# Side-chain swaps in a minibinder against a lipocalin-like protein

The target is a lipocalin-like domain-containing protein from Prevotellaceae.

Target sequence: MKKIVYIVLAVIFIISCSKGRDVKQLIAGDSCQYWYVLTPDSEGKTKYYYYFNRSGKWIALEESYRDQKIRLPEMDDVICEPTWMLRNDTVISMGGLDRSLEIVNDTFLIITTDKYHWTDTLYKVTNPHLLKKLQEVKIP

Starting binder sequence: MDIIEYDGYRVSRGTKRFKRFEKIIKRRYGKDADDFSPEEIIELLSIIFGIPPPASKRARLRRR

The predicted pose of the binder on its target:
């Protein structure tokens, strides 16, 4: 009994140590990925999505509640850097601002801006029809 | 008071987006926009709306 438990624990430990977590792959996939953004203060009218690619580009996309079309937002009045990078497995910089990253699972992230106690929940977009709509928006 | 500036970024208080921003921060923090510095307003707009830079030829110098 005890020797079998130690063998199982050792195998789990070796697997964990030899298989590094690839957070960049999780967020950006092989090339790019889209995430649906749920924020606690959303009124549910306008939907937001994040695009992340492996070269460090981060773009927010808006789905209008009026016509259901997805667009880059009109941003003449506010500019942030369209970049993201990982400081480590628990800190992501987006638009030049560091945020806490919690990986709940392969399709579910929580991103918190601690300075403002602001939390976003991100769900990986896997629906083929929604992906087609998102991919029709040209990313600059 | 119509324009908020920080580090080369400009925000108009008169836009629908800014009015929605004001409602959100009042609901979430119990505060008005004037309770935040210009830097904080720019950061909060980025957090709340995930705003990319405009597709403008006047991109910031940092893109060099």
């Amino acid at each position: 009994m005890k020797k079998i438990v130690y063998i199982v624990l050792a195998v789990i430990f070796i697997i964990s140590c030899s298989k590094g977590r690839d957070v960049k792959q999780l967020i950006a996939g092989d090339s790019c990925q889209y995430w649906y953004v749920l924020t606690p203060d959303s009124e549910g009218k306008t939907k937001y999505y994040y695009y992340f690619n492996r070269s460090g580009k981060w773009i927010a996309l808006e789905e209008s509640y009026r016509d259901q079309k997805i667009r880059l937002p009109e941003m003449d009045d506010v500019i942030c850097e369209p970049t993201w990078m990982l400081r480590n497995d628990t800190v992501i910089s987006m638009g030049g601002l560091d945020r806490s990253l919690e990986i709940v699972n392969d399709t579910f992230l929580i991103i918190t801006t601690d300075k403002y106690h602001w939390t976003d929940t991100l769900y990986k977009v896997t629906n083929p029809h929604l992906l087609k709509k998102l991919q029709e928006v040209k990313i600059p | 008071m119509d324009i908020i500036e920080y580090d080369g970024y400009r925000v108009s208080r008169g836009t629908k987006r800014f009015k929605r921003f004001e409602k959100i921060i009042k609901r979430r923090y119990g505060k008005d926009a004037d309770d935040f510095s210009p830097e904080e307003i720019i950061e909060l707009l980025s957090i709340i709306f995930g705003i990319p830079p405009p597709a403008s030829k006047r991109a910031r110098l940092r893109r060099r």

All structures and outcomes here are computed, so each verdict reflects a predicted interface score and not a measured affinity.

## Helix 1 and helix 2

Leu44Met, in helix 2 of the binder, is predicted to impair binding. Leu44 rests against the ring of target Tyr116. With methionine, the complex cannot be modelled with confidence, so there are no new contacts to compare. Branched leucine may hold this part of the interface more firmly than the longer, more flexible methionine. The starting design is kept.

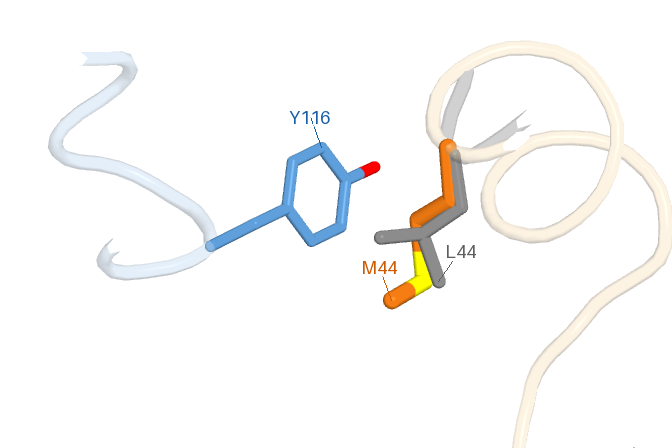
Leu44Met beside target Tyr116, with the old side chain in gray, the new one in orange and the target residue in blue. Only one of the repeated predictions is pictured each time, with dashes for its possible hydrogen bonds; the description keeps to bonds found in a majority of the models.

Arg28Ile, in helix 1, gives a large predicted gain. Arg28 lies against target Asp41, forms a salt bridge with it and donates a hydrogen bond to the backbone of target His117. Isoleucine gives up these polar links and packs against target Pro40 and Trp118. Elsewhere, binder Arg20 and Arg27 gain salt bridges with target Glu62 and Asp41, respectively. A compact hydrophobic side chain probably suits the proline and indole rings better, while the neighbouring arginine takes over the pairing with the aspartate. This variant becomes the best design so far.

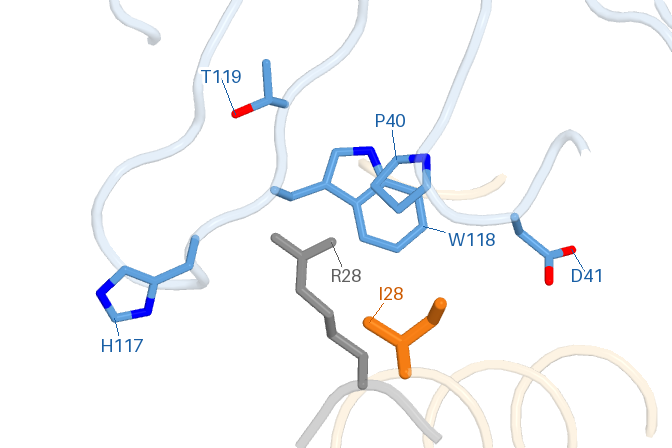
Arg28Ile among target Pro40, Asp41, His117, Trp118 and Thr119.

Predicted affinity is essentially unchanged by Glu39Asp in helix 2. Glu39 only grazes target Lys115, and aspartate, shorter by one methylene, makes no lasting contact with the target. The swap preserves the charge, and the marginal contact seems to contribute little. Glu39 stays.

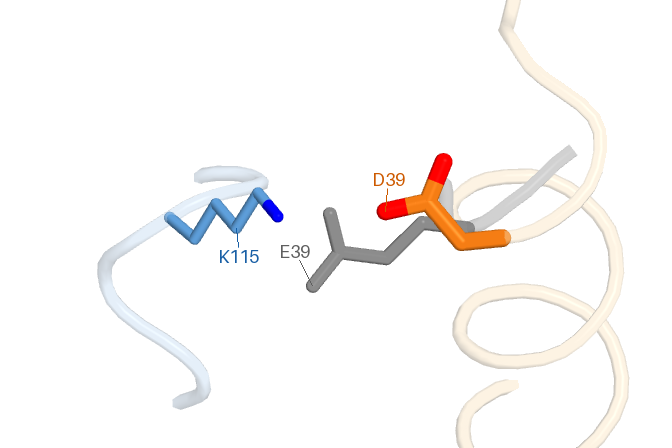
Glu39Asp with target Lys115.

## Position 53, the helical face and strand 2

Pro53Glu, in the loop after helix 2, is level by the score with the best design so far. Pro53 brushes target Cys80, Glu81 and Gly95, whereas glutamate finds no steady partner, and the binder shifts on the target. Those light contacts appear dispensable, but the swap is not adopted.

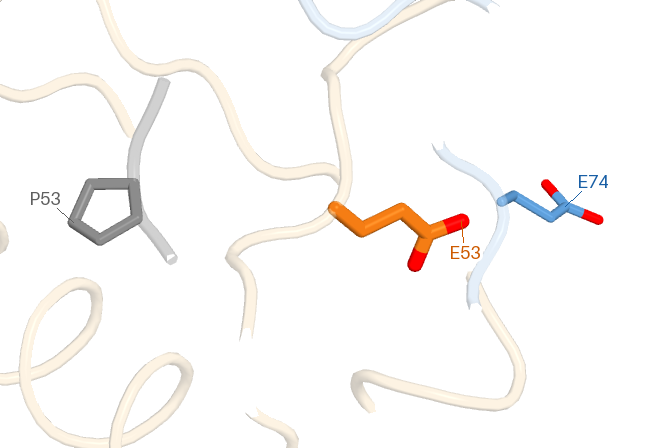
Pro53Glu with target Glu74, the old binder superposed on the new pose.

With Ile28Phe in helix 1, predicted affinity falls. Ile28 contacts both Pro40 and Trp118 of the target, while phenylalanine keeps only the tryptophan. Target Leu97 also loses its packing with binder Glu43 and meets binder Pro53 instead. Hydrophobicity alone is apparently not enough at position 28, where a branched aliphatic group may fit better than a broad, flat ring. Ile28 is retained.

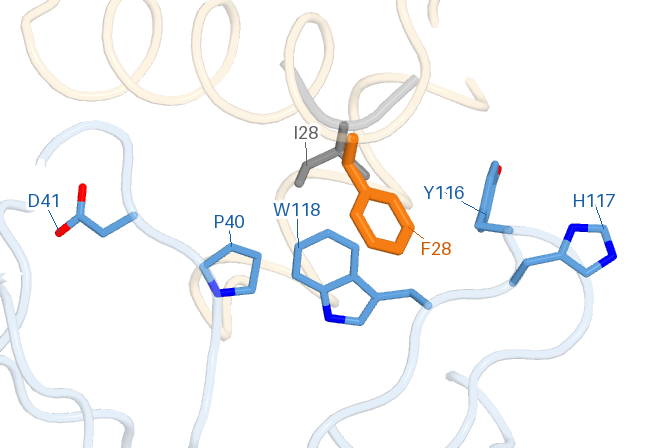
Ile28Phe among target Pro40, Asp41, Tyr116, His117 and Trp118.

Glu43Leu, in helix 2, produces a large predicted loss. Glu43 packs against target Leu97 and Tyr116, while its carboxylate forms a salt bridge with target Lys115 and a hydrogen bond with the same tyrosine. Leucine can make neither polar interaction and scarcely reaches the tyrosine. The site seems to need both the length and the charged tip of glutamate, which stays.

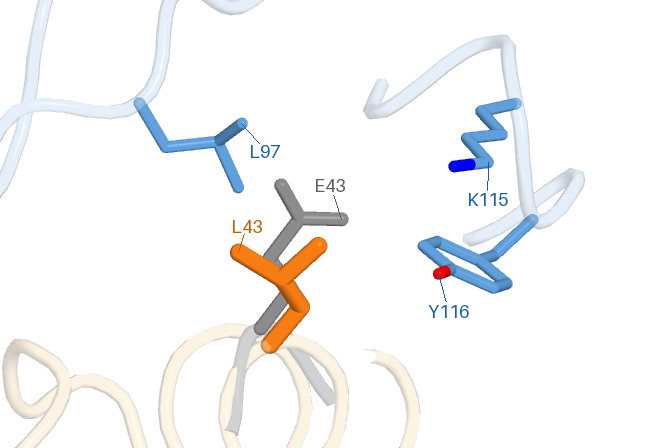
Glu43Leu with target Leu97, Lys115 and Tyr116.

The helix 1 swap Tyr29Glu is far inferior by the score. Tyr29 holds target Tyr116 in two ways, by packing against it and by hydrogen bonding to its backbone. Glutamate leaves only a glancing contact. It has no ring and, when charged, no side-chain hydrogen to donate, which plausibly explains why it cannot stand in for tyrosine. The swap is discarded.

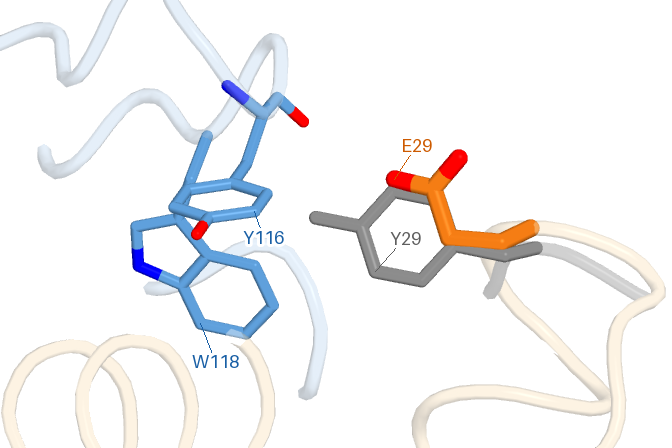
Tyr29Glu with target Tyr116 and Trp118.

Arg10Ser, in strand 2, makes no appreciable difference to predicted binding. Both side chains lie at the edge of contact with target Asp77. Arginine forms no salt bridge there despite the opposite charges, so removing its charge probably costs little. Arg10 is kept.

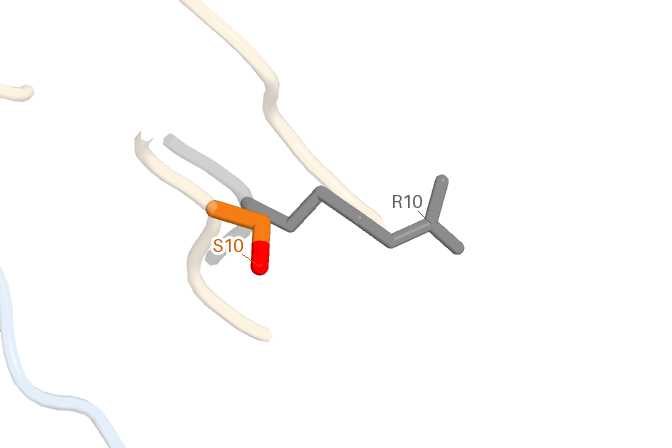
Arg10Ser, with no target residue near enough to be drawn.

Tyr29Leu, in helix 1, is predicted to impair binding. The packing and backbone hydrogen bond between binder Tyr29 and target Tyr116 give way to a faint touch. Leucine is nonpolar, but it is shorter than tyrosine and has no hydroxyl. Together with the glutamate variant, this suggests that the position depends on the ring, the hydrogen bond or both, although neither swap separates the two. Tyr29 remains.

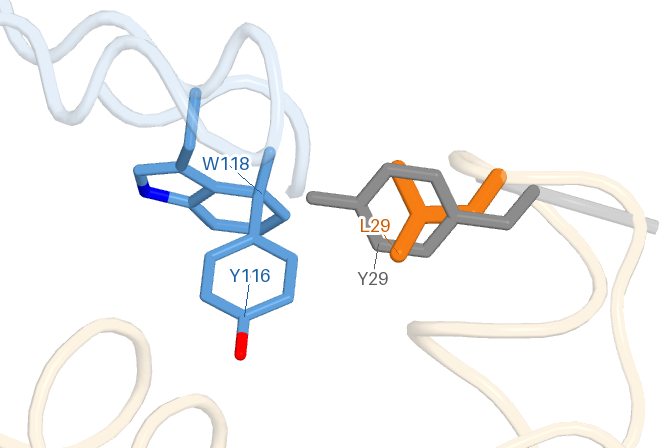
Tyr29Leu with target Tyr116 and Trp118.

Predicted affinity rises with the loop swap Pro53Thr. The light contacts of proline with target Cys80, Glu81 and Gly95 disappear, and threonine makes no persistent ones of its own, so the contacts do not explain the gain. A change in loop conformation is possible, but simply removing proline is not sufficient, since glutamate here is neutral. This variant, carrying Ile28 and Thr53, becomes the best design so far.

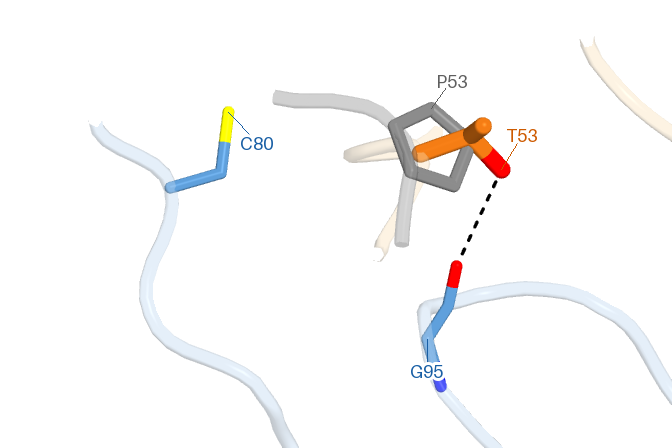
Pro53Thr with target Cys80 and Gly95.

## The binder's loops

Ala55Tyr, further along the same loop, leaves predicted affinity about where it is. Ala55 has no regular partner on the target, and tyrosine only skims target Gly96. The binder settles differently, bringing its Thr53 against target Leu97 and its Ala59 against target Cys80. These added contacts yield no net predicted benefit, and Ala55 stays.

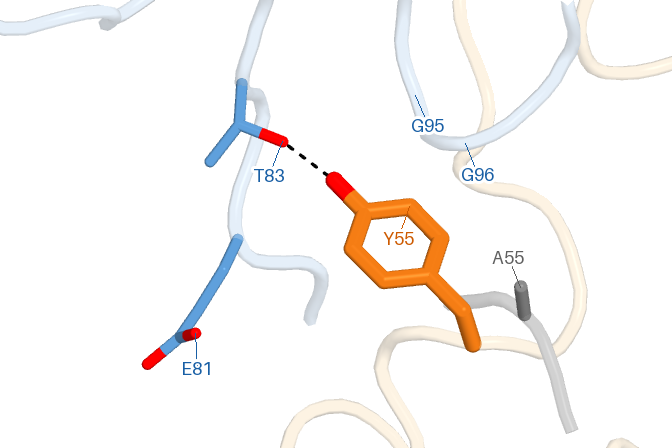
Ala55Tyr with target Glu81, Thr83, Gly95 and Gly96.

Asp7Arg, a charge reversal in the loop before strand 2, is neutral by the score. Neither residue engages the target steadily. Elsewhere, binder Tyr9 gains packing with target Val78 and binder Lys57 with target Asp76, while binder Pro52 loses target Cys80. Position 7 is probably too far from the target for its charge to matter much, and the swap is not carried forward.

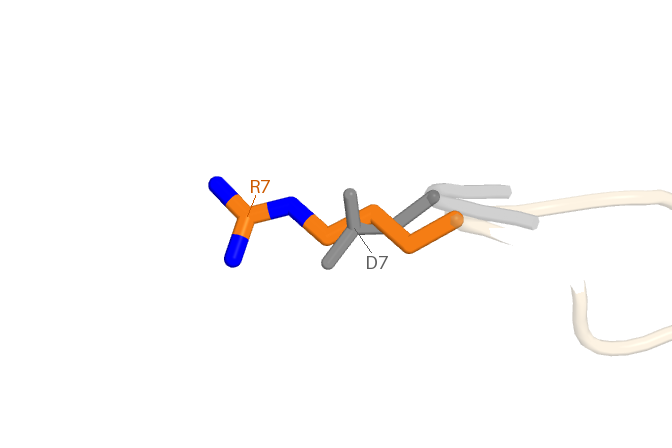
Asp7Arg, with no target residue within drawing distance.

Neither a predicted gain nor a loss follows from Leu61Tyr, in the binder's C-terminal loop. Leucine and tyrosine both lack a stable contact with the target, so the added ring and hydroxyl appear to have nothing to act on. Leu61 is retained.

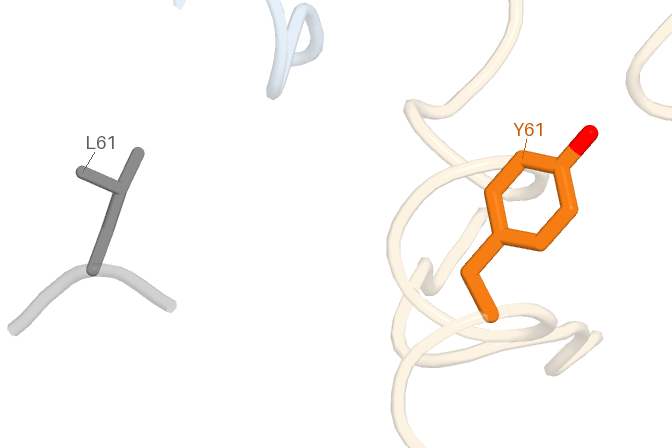
Leu61Tyr, with the old binder superposed on the new pose and no target residue close enough to show.

## The helices opposite target Tyr116 and Trp118

Ile24Arg, in helix 1, is predicted to impair binding severely. Ile24 packs against target Asp41 and Trp118. Arginine forms a salt bridge with that aspartate, hydrogen bonds to target Thr39 and Tyr48, and lies against the latter, while binder Ile51 picks up target Val78. Position 24, however, no longer packs on the tryptophan. The new polar links probably fail to repay the lost hydrophobic contact and the cost of stripping water from a charged group. Ile24 stays.

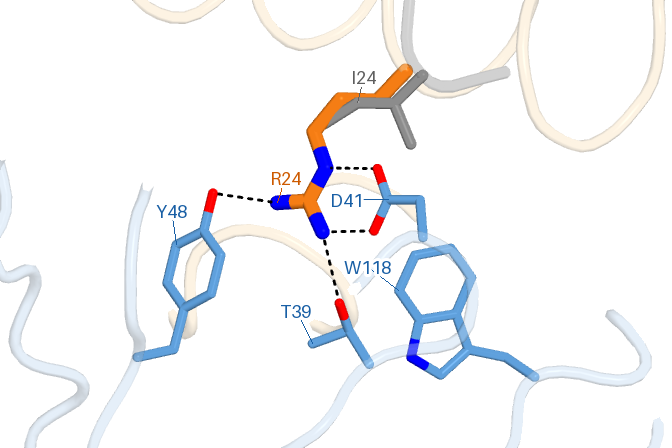
Ile24Arg among target Thr39, Asp41, Tyr48 and Trp118.

Ile47Leu, in helix 2, is inferior by the score. Ile47 sits among target Leu97, Thr113, Tyr116 and Trp118, and leucine keeps all of these except Leu97. The binder also moves: its Ile24 loses packing with target Trp118 and its Arg27 with target Glu43, although its Tyr9 gains target Val78. Because the two side chains are isomers, the result points to shape, with a relocated branch perhaps disturbing how both helices sit. The swap is rejected.

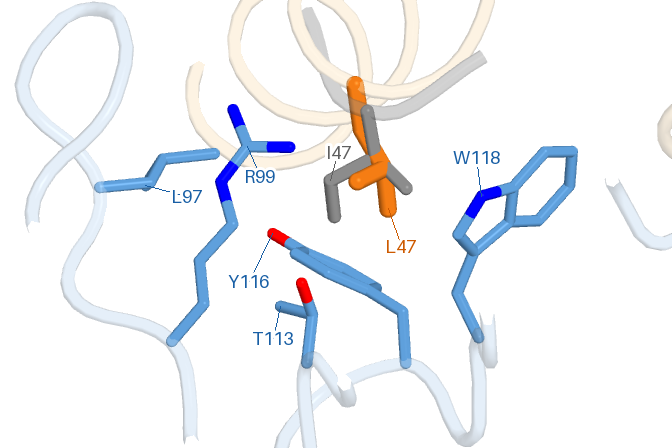
Ile47Leu among target Leu97, Arg99, Thr113, Tyr116 and Trp118.

Predicted affinity falls sharply with Glu43Phe in the binder's helix 2. Phenylalanine still packs against target Tyr116, but the hydrogen bond to that residue, the salt bridge with target Lys115 and the contact with target Leu97 are gone. In the shifted pose, binder Pro52 gains target Met75 and binder Ile28 loses target Asp41. An aliphatic and an aromatic replacement both fare poorly, which suggests that nonpolar surface cannot substitute for the carboxylate. Glutamate is kept.

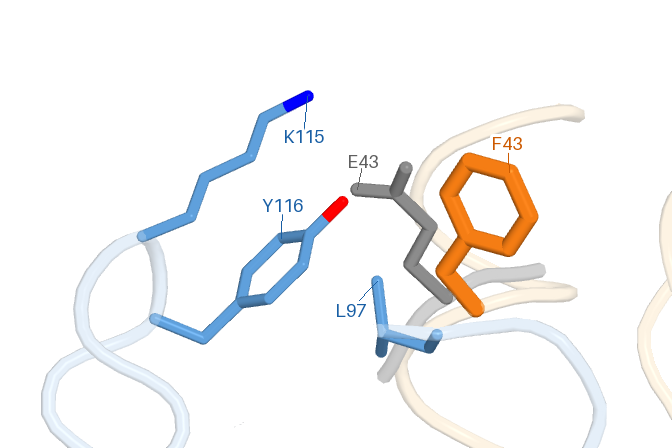
Glu43Phe with target Leu97, Lys115 and Tyr116.

Tyr29Leu, now made in the design that carries Thr53, gives a large predicted loss. As before, leucine hardly meets target Tyr116, and the backbone hydrogen bond is lost. Binder Ile51 gains packing with target Met75, while binder Arg27 loses it with target Glu43. The direction agrees in both backgrounds, supporting a need for tyrosine, though the contacts do not clearly explain the greater size of this loss. Tyr29 again stays.

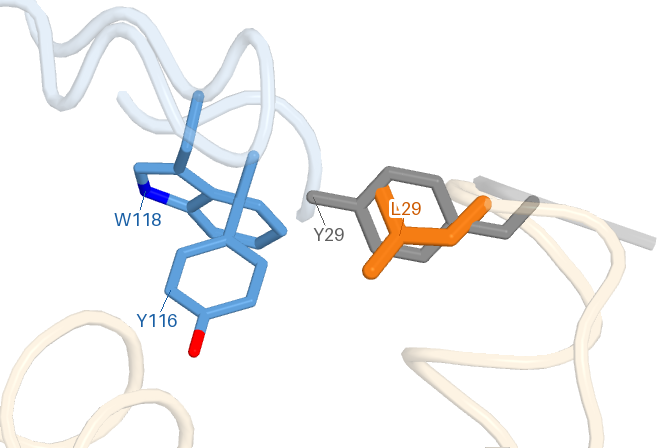
Tyr29Leu shown beside target Tyr116 and Trp118.

## The C-terminal arginines

Arg64His, at the binder's C terminus, has no clear effect on predicted binding. Neither side chain holds on to the target. Binder Arg60 gains a contact with target Glu81, apparently of little consequence, and the swap is not adopted.

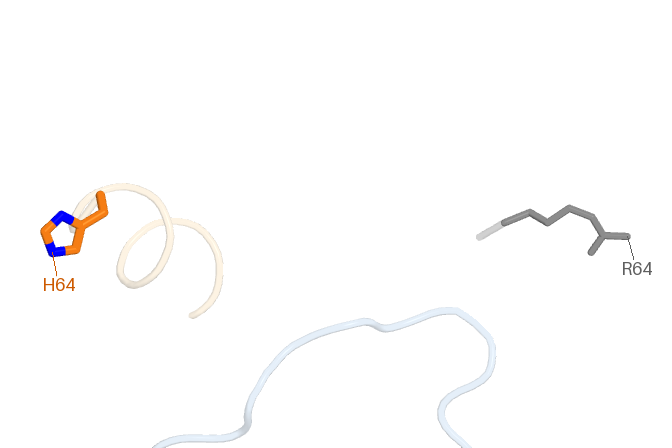
Arg64His, with the old binder overlaid on the new pose and no target residue near enough to draw.

The neighbouring swap Arg63His scores about the same as the best design so far. Arg63 lightly touches target Asp76 and Asp77, and histidine has no consistent contact. Loose proximity between the tail and these acidic residues seems to add little, and Arg63 remains.

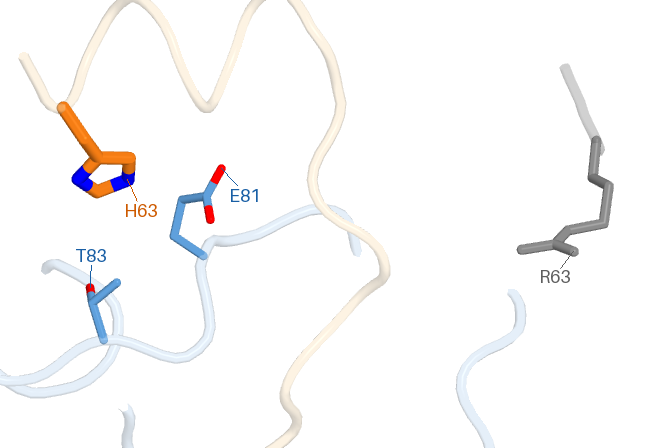
Arg63His with target Glu81 and Thr83, the old binder overlaid on the new pose.

## The whole interface

The best design overall carries Arg28Ile and Pro53Thr. It is far superior to the starting design by the score, and its interface is predicted with confidence.

Final binder sequence: MDIIEYDGYRVSRGTKRFKRFEKIIKRIYGKDADDFSPEEIIELLSIIFGIPTPASKRARLRRR

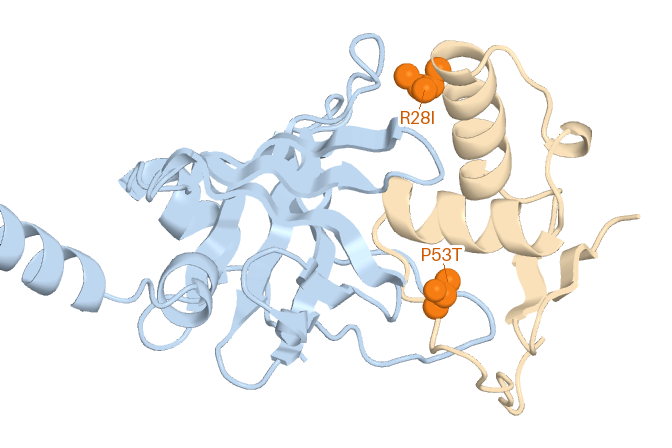
The final complex, with the target in pale blue, the binder in pale orange and the side chains that differ from the start as orange spheres.

The predictions favor a binder that fits closely around target Tyr116 and Trp118 with branched hydrophobic side chains. Binder Ile24, Ile28 and Ile48 cover the tryptophan, Leu44 meets the tyrosine, and Ile47 spans both. Of these, Ile48 is supported by its contact alone, since no variant changes it. Shape appears to matter as well as hydrophobicity, as phenylalanine at 28, methionine at 44 and leucine at 47 all bring predicted losses.

Around this patch, the predictions favor specifically paired polar groups. Binder position 29 calls for tyrosine, which reaches the backbone of target Tyr116, and position 43 for glutamate, which links target Lys115 and Tyr116. Binder Arg20 and Arg27 pair with target Glu62 and Asp41, though neither is tested directly. Threonine is preferred at binder position 53 for reasons the contacts do not reveal, while the swaps at positions 7, 10, 39, 55, 61, 63 and 64 make little predicted difference.

The changes to avoid, by these predictions, are arginine at binder position 24 or 28, even when it makes a salt bridge, a nonpolar residue at position 43, and loss of the tyrosine at position 29.